Changing a Minibinder for a Lytic Transglycosylase Domain-Containing Protein

The target is a lytic transglycosylase domain-containing protein from unclassified Mesorhizobium, and the sequence shown may be only one domain of it.

Target sequence: MSLLVLAALAQPATAKLQDSTTSIPANILELIGTCAPDVHPNTMWKILGHESGFTPFIIGVNEKGKERQVFRLKSQQEAAQKARELIAQGKSIDMGLGQIWSGNLKGLKLTPEEVFEPCTNVAAAAGLLMEAYERAVKQGFTDRQAMDQALSVYNTGKFDN

Starting minibinder, the first baseline: MGREWSIFLYAVAAKRAQLGLDVNAELMARLPEDIRERGAELAAQYSLEELERRKQEALNEDF

This is the structural model for those sequences.
Amino acid sequence: MSLLVLAALAQPATAKLQDSTTSIPANILELIGTCAPDVHPNTMWKILGHESGFTPFIIGVNEKGKERQVFRLKSQQEAAQKARELIAQGKSIDMGLGQIWSGNLKGLKLTPEEVFEPCTNVAAAAGLLMEAYERAVKQGFTDRQAMDQALSVYNTGKFDN
Amino acid sequence: MGREWSIFLYAVAAKRAQLGLDVNAELMARLPEDIRERGAELAAQYSLEELERRKQEALNEDF
Repeated sequence: MSLLVLAALAQPATAKLQDSTTSIPANILELIGTCAPDVHPNTMWKILGHESGFTPFIIGVNEKGKERQVFRLKSQQEAAQKARELIAQGKSIDMGLGQIWSGNLKGLKLTPEEVFEPCTNVAAAAGLLMEAYERAVKQGFTDRQAMDQALSVYNTGKFDN
Repeated sequence: MGREWSIFLYAVAAKRAQLGLDVNAELMARLPEDIRERGAELAAQYSLEELERRKQEALNEDF
């Protein structure tokens, strides 16, 4: 870890200022750029906005043919506890900023506590997107089309040919 | 493509820290080492104003 640059000068308080010329909040772009550096920030912004509306401690419950339940918790700890309860009940859930599916936790080697950490969640979302992108390239899509297909897979689970 | 944005994101933060301005140091430390090294090199080379301009240019690129 680089010791040189930022730890000695960290400031505890920040004022949130949004540039009126951009629709993307600055703190979201900073999170994306830090935690998903291999994906263009506009692409990640679209995913996080669509999946969670930029809500970090949100849980969606996947139920076939039924109204979906959504839980919004106040903290990482509360979200993780609720997620563990739902998983123990046999529920399939989506978690956090990128709506990471509970079935992916083992493959990602993440606990519910870890997945609700905002930076970790964004990194996981980017990883899943890049996996979908790679699959689309193998199916013959061009780079731009492959990313469009990867976004479709992320949102729906399917290419939209 | 996203890496250029992240490199300048770190470079701006490093320059701001050098100038005694607010930065989210904990978050910036989570960037990969190669990006941090590249950003630090840029921070040593350019003014804050130039780094901010280049960061905005990297954001405007289409993917």

Every structure and every verdict below is computed, a forecast of how good the interface looks, and none has been tested at the bench.

Problem: Asp62, in the binder's helix 4, has no steady contact with the target. What does one extra carbon do in the change Asp62→Glu?

Solution: This candidate is expected to be a much stronger binder, and Glu62 joins the baseline. Its side chain hydrogen-bonds to the target's His40 and packs on His40 and Pro41, while its backbone hydrogen-bonds to Asn42. The longer acid probably reaches what Asp62 could not, though the pose also shifts, and Arg30 gains a hydrogen bond to the target's Thr120.

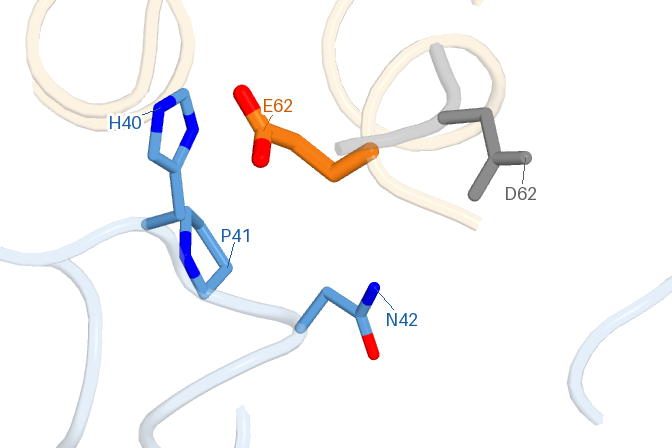
Asp62→Glu, with the old side chain in gray, the new one in orange and the target's His40, Pro41 and Asn42 in blue. In every panel, a dashed line is a polar contact in that particular model; the description keeps to bonds found in a majority of the models.

Problem: Four changes arrive together: Asn24→Leu and Leu31→Phe in loops, Gln56→Asn and Glu62→Leu in helix 4. Can the binder take more greasy surface?

Solution: The set is expected to hurt badly, and the baseline stays put. The model finds no pose it trusts, so there are no new contacts to read. Leu62 cannot keep the polar link that Glu62 makes to His40, which may contribute, but the four changes can't be separated.

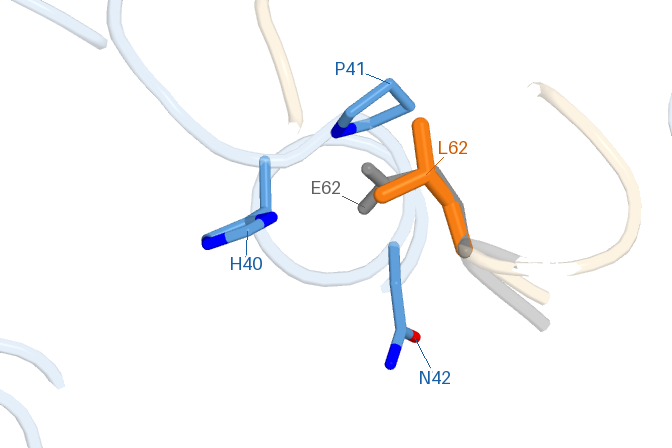
Glu62→Leu laid onto the earlier pose, near the target's His40, Pro41 and Asn42.

Problem: In helix 1, Gly2→Ser, Trp5→Phe and Leu9→Glu are combined with Glu62→Asp in helix 4. In the baseline, Trp5 packs on the target's Leu29 and Pro41, and Leu9 on Gly33. Does the interface tolerate all four?

Solution: A far weaker binder is the forecast, again without a trustworthy pose, so nothing is carried forward. Putting a charge where Leu9 makes a nonpolar contact is a plausible cost, but this candidate cannot show which change matters.

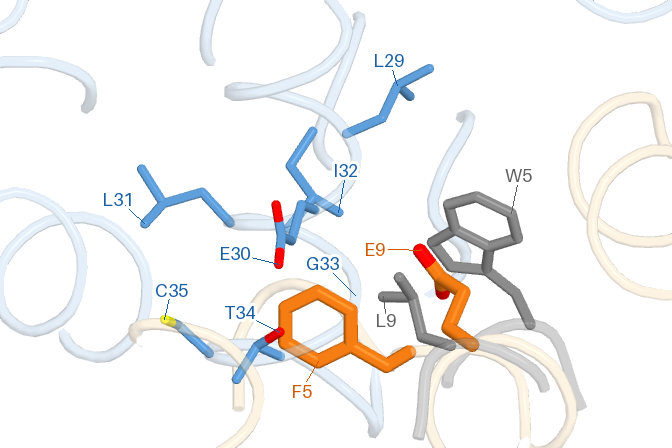
Trp5→Phe and Leu9→Glu laid onto the earlier pose, near the target's Leu29, Glu30, Leu31, Ile32, Gly33, Thr34 and Cys35.

Problem: Met1, at the binder's very start, packs on the target's His40. What follows from Met1→Asn, which puts a shorter, polar side chain there?

Solution: The change is expected to hurt a great deal, and Met1 remains. Asn1 only grazes Asp38 and His40. The pose moves too: Glu62 loses its hydrogen bond to His40, and Arg30 loses the one to Thr120. A likely reason is that Asn offers less nonpolar surface than Met.

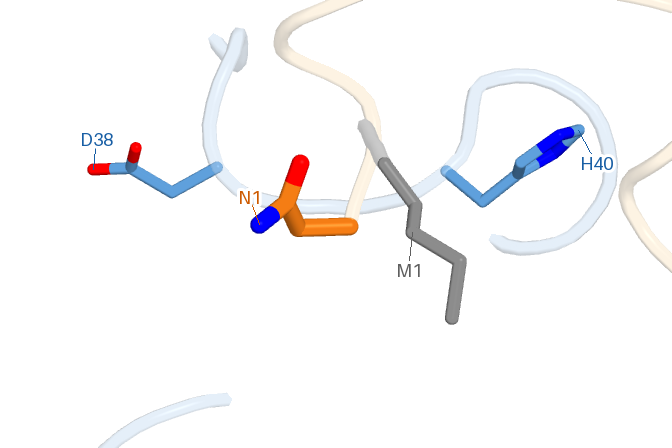
Met1→Asn beside the target's Asp38 and His40.

Problem: Phe63, the binder's last residue, packs on the target's Ile24, Leu29, Pro41, Asn42 and Trp45. Can a charged side chain replace it, as in Phe63→Arg?

Solution: Predicted binding gets weaker, so Phe63 stays. Arg63 makes no steady contact with the target, and Glu62 loses its hold on His40's side and on Pro41. Arginine, being charged, is probably a poor stand-in for an aromatic ring in a mostly nonpolar patch.

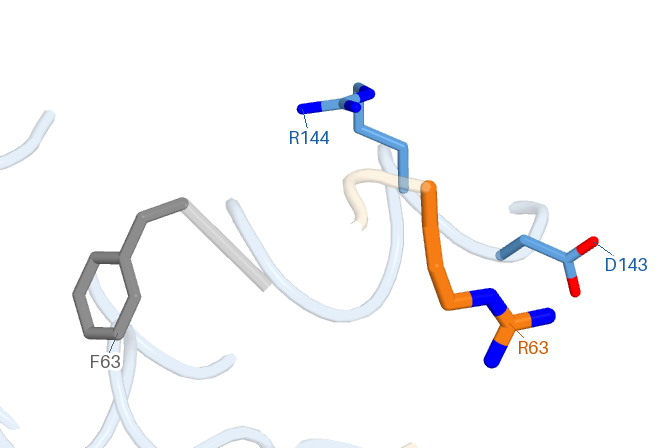
Phe63→Arg, with the target's Asp143 and Arg144 drawn.

Problem: Leu31 sits in a loop and packs on the target's Thr34. What if it is trimmed back, Leu31→Ala?

Solution: The trimmed version is expected to be a stronger binder, and Ala31 enters the baseline. The new side chain has only slight contact with Thr34, but the pose shifts: Arg3 now packs on Pro37, Trp5 on Gly33 and Leu59 on Pro41. Perhaps the smaller residue lets the rest settle better, though contacts are lost as well, including Met28's with the target's Glu30.

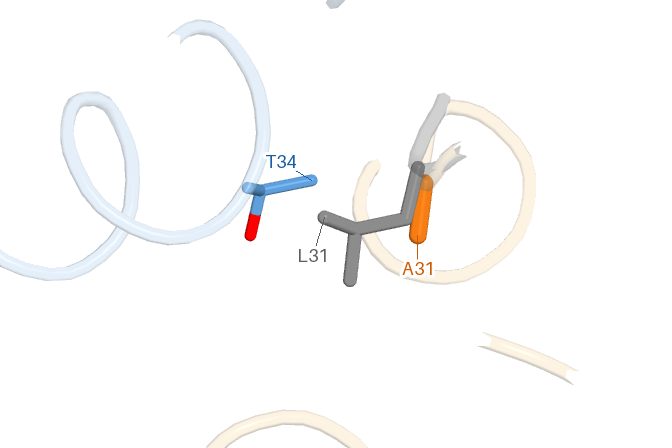
Leu31→Ala beside the target's Thr34.

Problem: Next come Arg3→Glu and Trp5→Phe in helix 1, Ala31→Ile in the loop and Ile35→Arg in helix 3. Arg3 has a salt bridge with the target's Asp38. Can Arg35 take over that role?

Solution: Much weaker binding is predicted, and the baseline holds. Arg35 does form a salt bridge with Asp38, and Phe5 packs on the same three residues as Trp5. Glu3 keeps only a backbone link to Pro37, probably because its charge matches Asp38's. Elsewhere, Ser6 loses its hydrogen bond to Gly33 and Arg30 its bond to Thr120. No single change can be blamed.

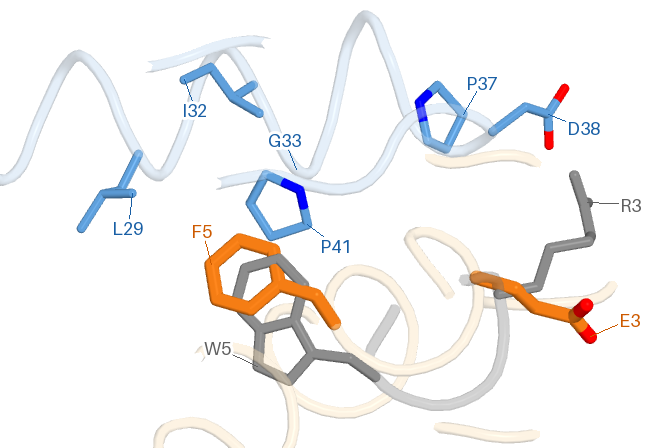
Trp5→Phe and Arg3→Glu near the target's Leu29, Ile32, Gly33, Pro37, Asp38 and Pro41.

Problem: Glu62 hydrogen-bonds to His40 and packs on His40 and Pro41. Does it still matter in the present baseline if Glu62→Asp is made alone?

Solution: The candidate is expected to bind about as well as before, so Glu62 is kept. Asp62 has just a light touch on Asn42, as might be expected of a shorter acid. The contacts lost don't explain why the forecast hardly moves.

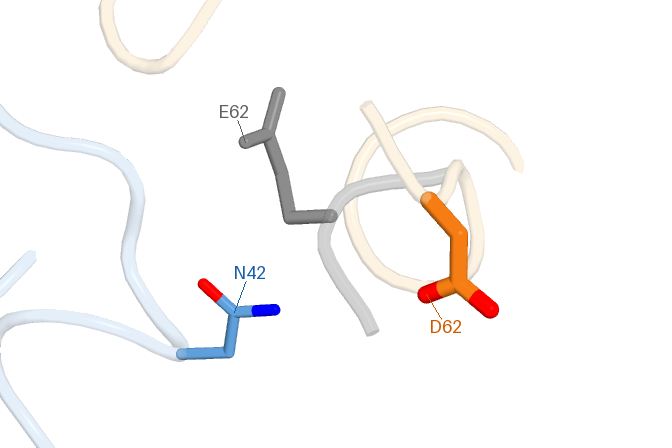
Glu62→Asp beside the target's Asn42.

Problem: Leu27, in helix 2, packs on the target's Glu30, Leu31, Thr34 and Cys119. With acids nearby, would Leu27→Arg do better?

Solution: It is expected to be a weaker binder, and Leu27 remains. Arg27 does form a salt bridge with the target's Glu117, but Arg30 loses its own salt bridge with that residue, and most of Leu27's packing disappears. The new charge seems to duplicate a partnership rather than add one.

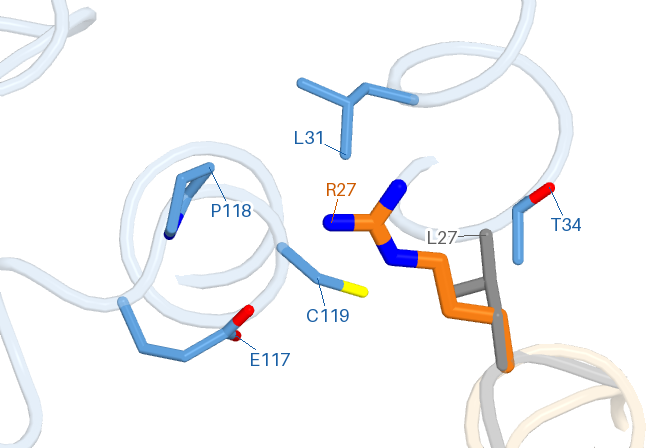
Leu27→Arg near the target's Leu31, Thr34, Glu117, Pro118 and Cys119.

Problem: Arg30, also in helix 2, has a salt bridge with Glu117, a hydrogen bond to Thr120 and packing on Cys119. How much rests on its charge? Arg30→Met keeps a long side chain without it.

Solution: The forecast falls sharply, and Arg30 stays. Met30 still packs on Cys119, but both polar links are gone, since methionine has no charge to offer Glu117. Leu27 also loses its packing on Cys119.

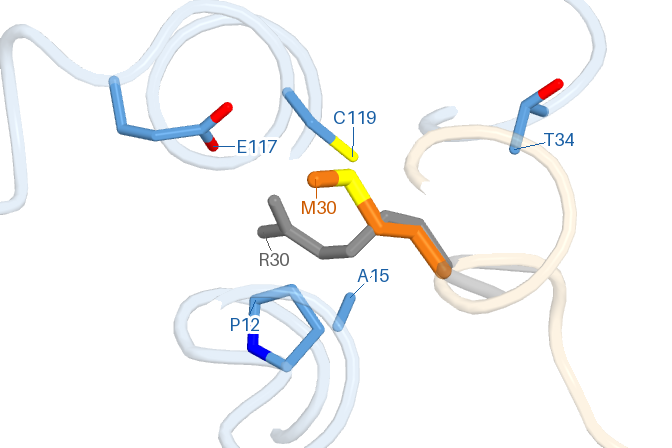
Arg30→Met near the target's Pro12, Ala15, Thr34, Glu117 and Cys119.

Problem: Would a branched, greasy residue suit the same spot better, as in Arg30→Ile?

Solution: This change is also expected to hurt, though less severely, and the baseline is unchanged. Ile30 packs on both Thr34 and Cys119, yet the links to Glu117 and Thr120 vanish. Extra packing apparently does not make up for the missing charge.

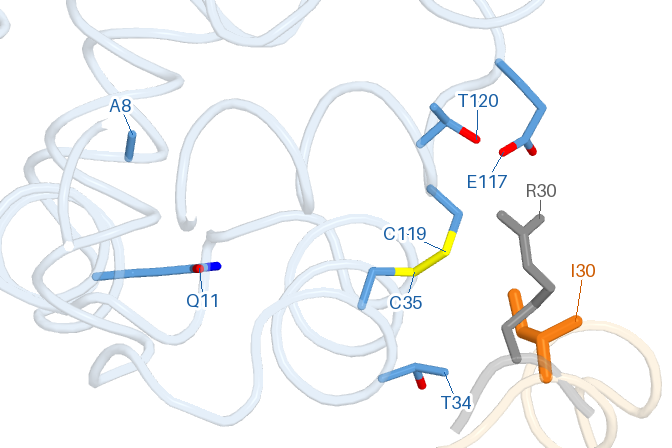
Arg30→Ile near the target's Ala8, Gln11, Thr34, Cys35, Glu117, Cys119 and Thr120.

Problem: Trp5→Phe, Ala25→Pro, Ala31→Ile and Glu62→Asp are made together. Ala25, in helix 2, has no steady contact with the target. How does the group fare?

Solution: Weaker binding is predicted, and none of the four is adopted. Phe5 matches Trp5's packing, Ile31 gains packing on Thr34, and Asp62 still packs on His40 but loses the hydrogen bond. Proline is a poor fit inside most helices, so Pro25 may be a burden, but the grouping leaves that unproven.

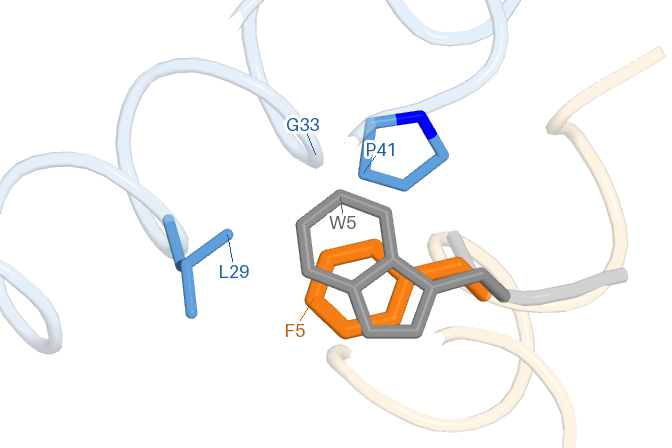
Trp5→Phe beside the target's Leu29, Gly33 and Pro41.

Problem: Leu9, in helix 1, packs on the target's Glu30 and Gly33. What does a larger, aromatic side chain do there, in Leu9→Tyr?

Solution: The change is expected to hurt, and Leu9 is retained. Tyr9 packs on Leu29 and Glu30 but gives up Gly33, and Glu62 loses its hydrogen bond to His40 as the pose moves. The ring may simply be too bulky beside Gly33.

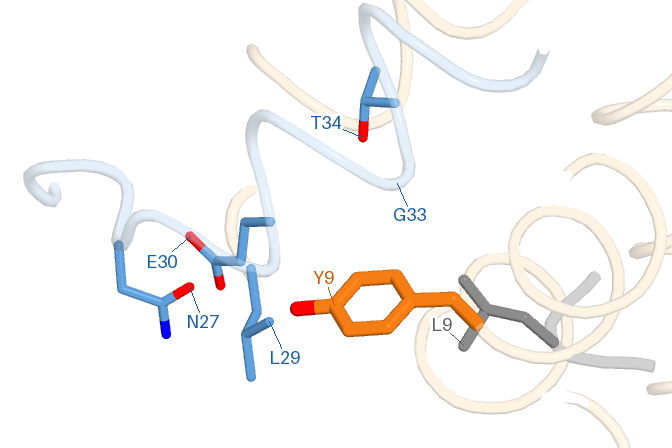
Leu9→Tyr near the target's Asn27, Leu29, Glu30, Gly33 and Thr34.

Problem: Leu21 is in a loop with no steady contact to the target. Does Leu21→Glu, greasy to charged, make any difference?

Solution: The change is expected to help, and Glu21 becomes part of the baseline. It touches the target no more than Leu21 did. Ser6 gains packing on Gly33, while Glu62 loses its hydrogen bond to His40, so the contacts don't account for the gain.

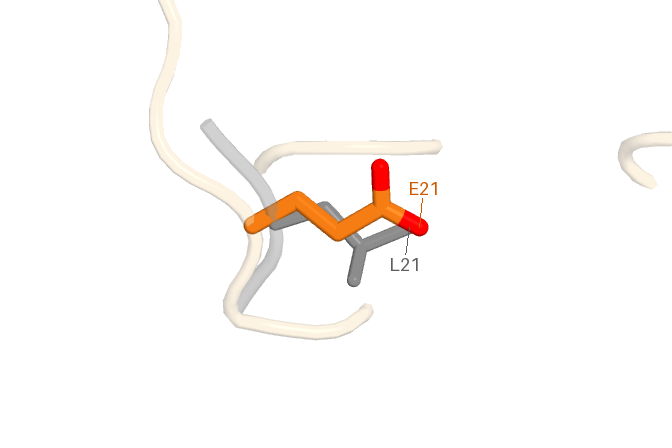
Leu21→Glu, with no target residue close enough to be drawn.

Problem: Trp5→Tyr and Phe8→Glu in helix 1, Asp22→Pro in a loop and Asn60→Asp in helix 4 are made at once. Only Trp5 has steady target contacts, packing on Leu29, Ile32, Gly33 and Pro41. What does the set do?

Solution: Stronger binding is predicted, and all four changes are carried forward. Tyr5 packs on Gly33 and Pro41, and its side chain hydrogen-bonds to the backbone of Leu29, an option its polar hydroxyl opens. Asn24 gains a hydrogen bond to Ile24's backbone, and Glu62 regains His40. Glu8 and Asp60 have no steady contact, and the credit can't be divided.

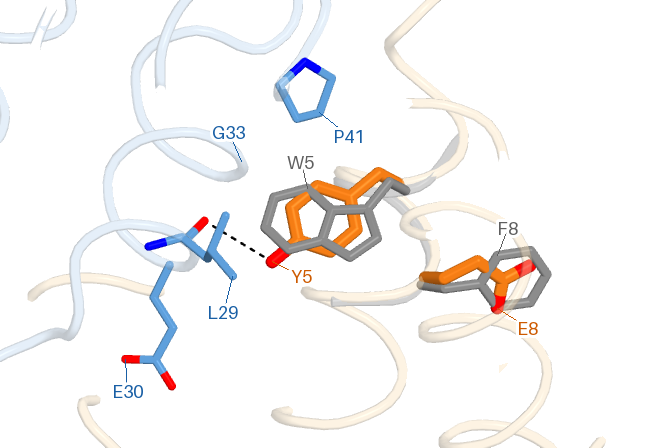
Trp5→Tyr and Phe8→Glu near the target's Leu29, Glu30, Gly33 and Pro41.

Problem: Arg30 still holds Glu117, Cys119 and Thr120. Could an aromatic with a polar end replace it, in Arg30→Tyr?

Solution: A far weaker binder is expected, with no dependable pose, and Arg30 stays. Tyrosine lacks the positive charge that pairs with Glu117, the likeliest reason.

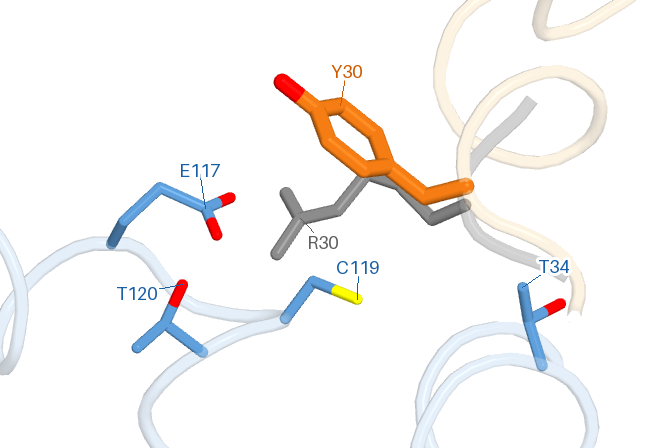
Arg30→Tyr laid onto the earlier pose, near the target's Thr34, Glu117, Cys119 and Thr120.

Problem: The baseline has changed since Leu9→Tyr was made. Does the same change fare differently now that Tyr5 is nearby?

Solution: It is expected to hurt severely, and the model no longer settles on a pose. Leu9 keeps its place against Glu30 and Gly33. Size is again a reasonable suspect, but without a pose the contacts can't confirm it.

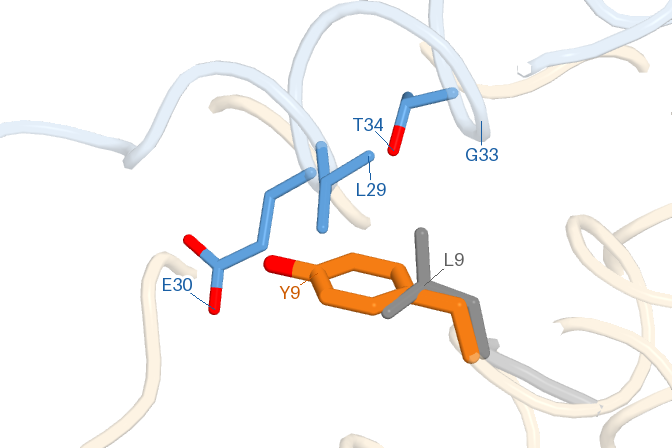
Leu9→Tyr laid onto the earlier pose, near the target's Leu29, Glu30, Gly33 and Thr34.

The overall best is therefore the baseline with Tyr5, Glu8, Glu21, Pro22, Ala31, Asp60 and Glu62, expected to be a far stronger binder than the starting design.

Final minibinder: MGREYSIELYAVAAKRAQLGEPVNAELMARAPEDIRERGAELAAQYSLEELERRKQEALDEEF

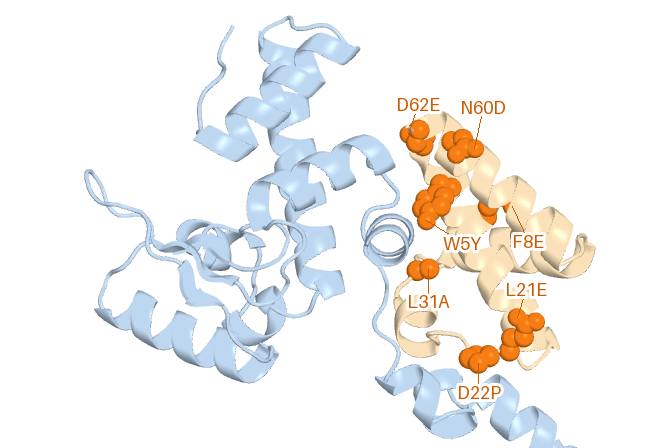
The whole final complex, target in pale blue and binder in pale orange, with the side chains that differ from the start as orange spheres.

What does this target want from a binder? The predictions favor arginine at position 30, facing Glu117 and Thr120: Met, Ile and Tyr all lose there. They favor leucine at 9 and 27, where Tyr and Arg respectively fare worse, and nonpolar side chains at the two ends, Met1 by His40 and Phe63 by Pro41, Asn42 and Trp45. Position 5 suits an aromatic. Tyr came in with a winning group and Phe only in losing ones, so the ranking among aromatics is unsettled. Arg3 pairs sensibly with Asp38, but its replacement was only tried in company. At 31, small Ala beats Leu, and the bulkier Phe and Ile appear only in losing groups. An acid suits 62, though Glu's early advantage over Asp fades in a later baseline. The gain from Glu21 shows that residues away from the interface can matter too. What the predictions advise against is giving up the charge at 30, adding one at 27 or 63, or crowding position 9.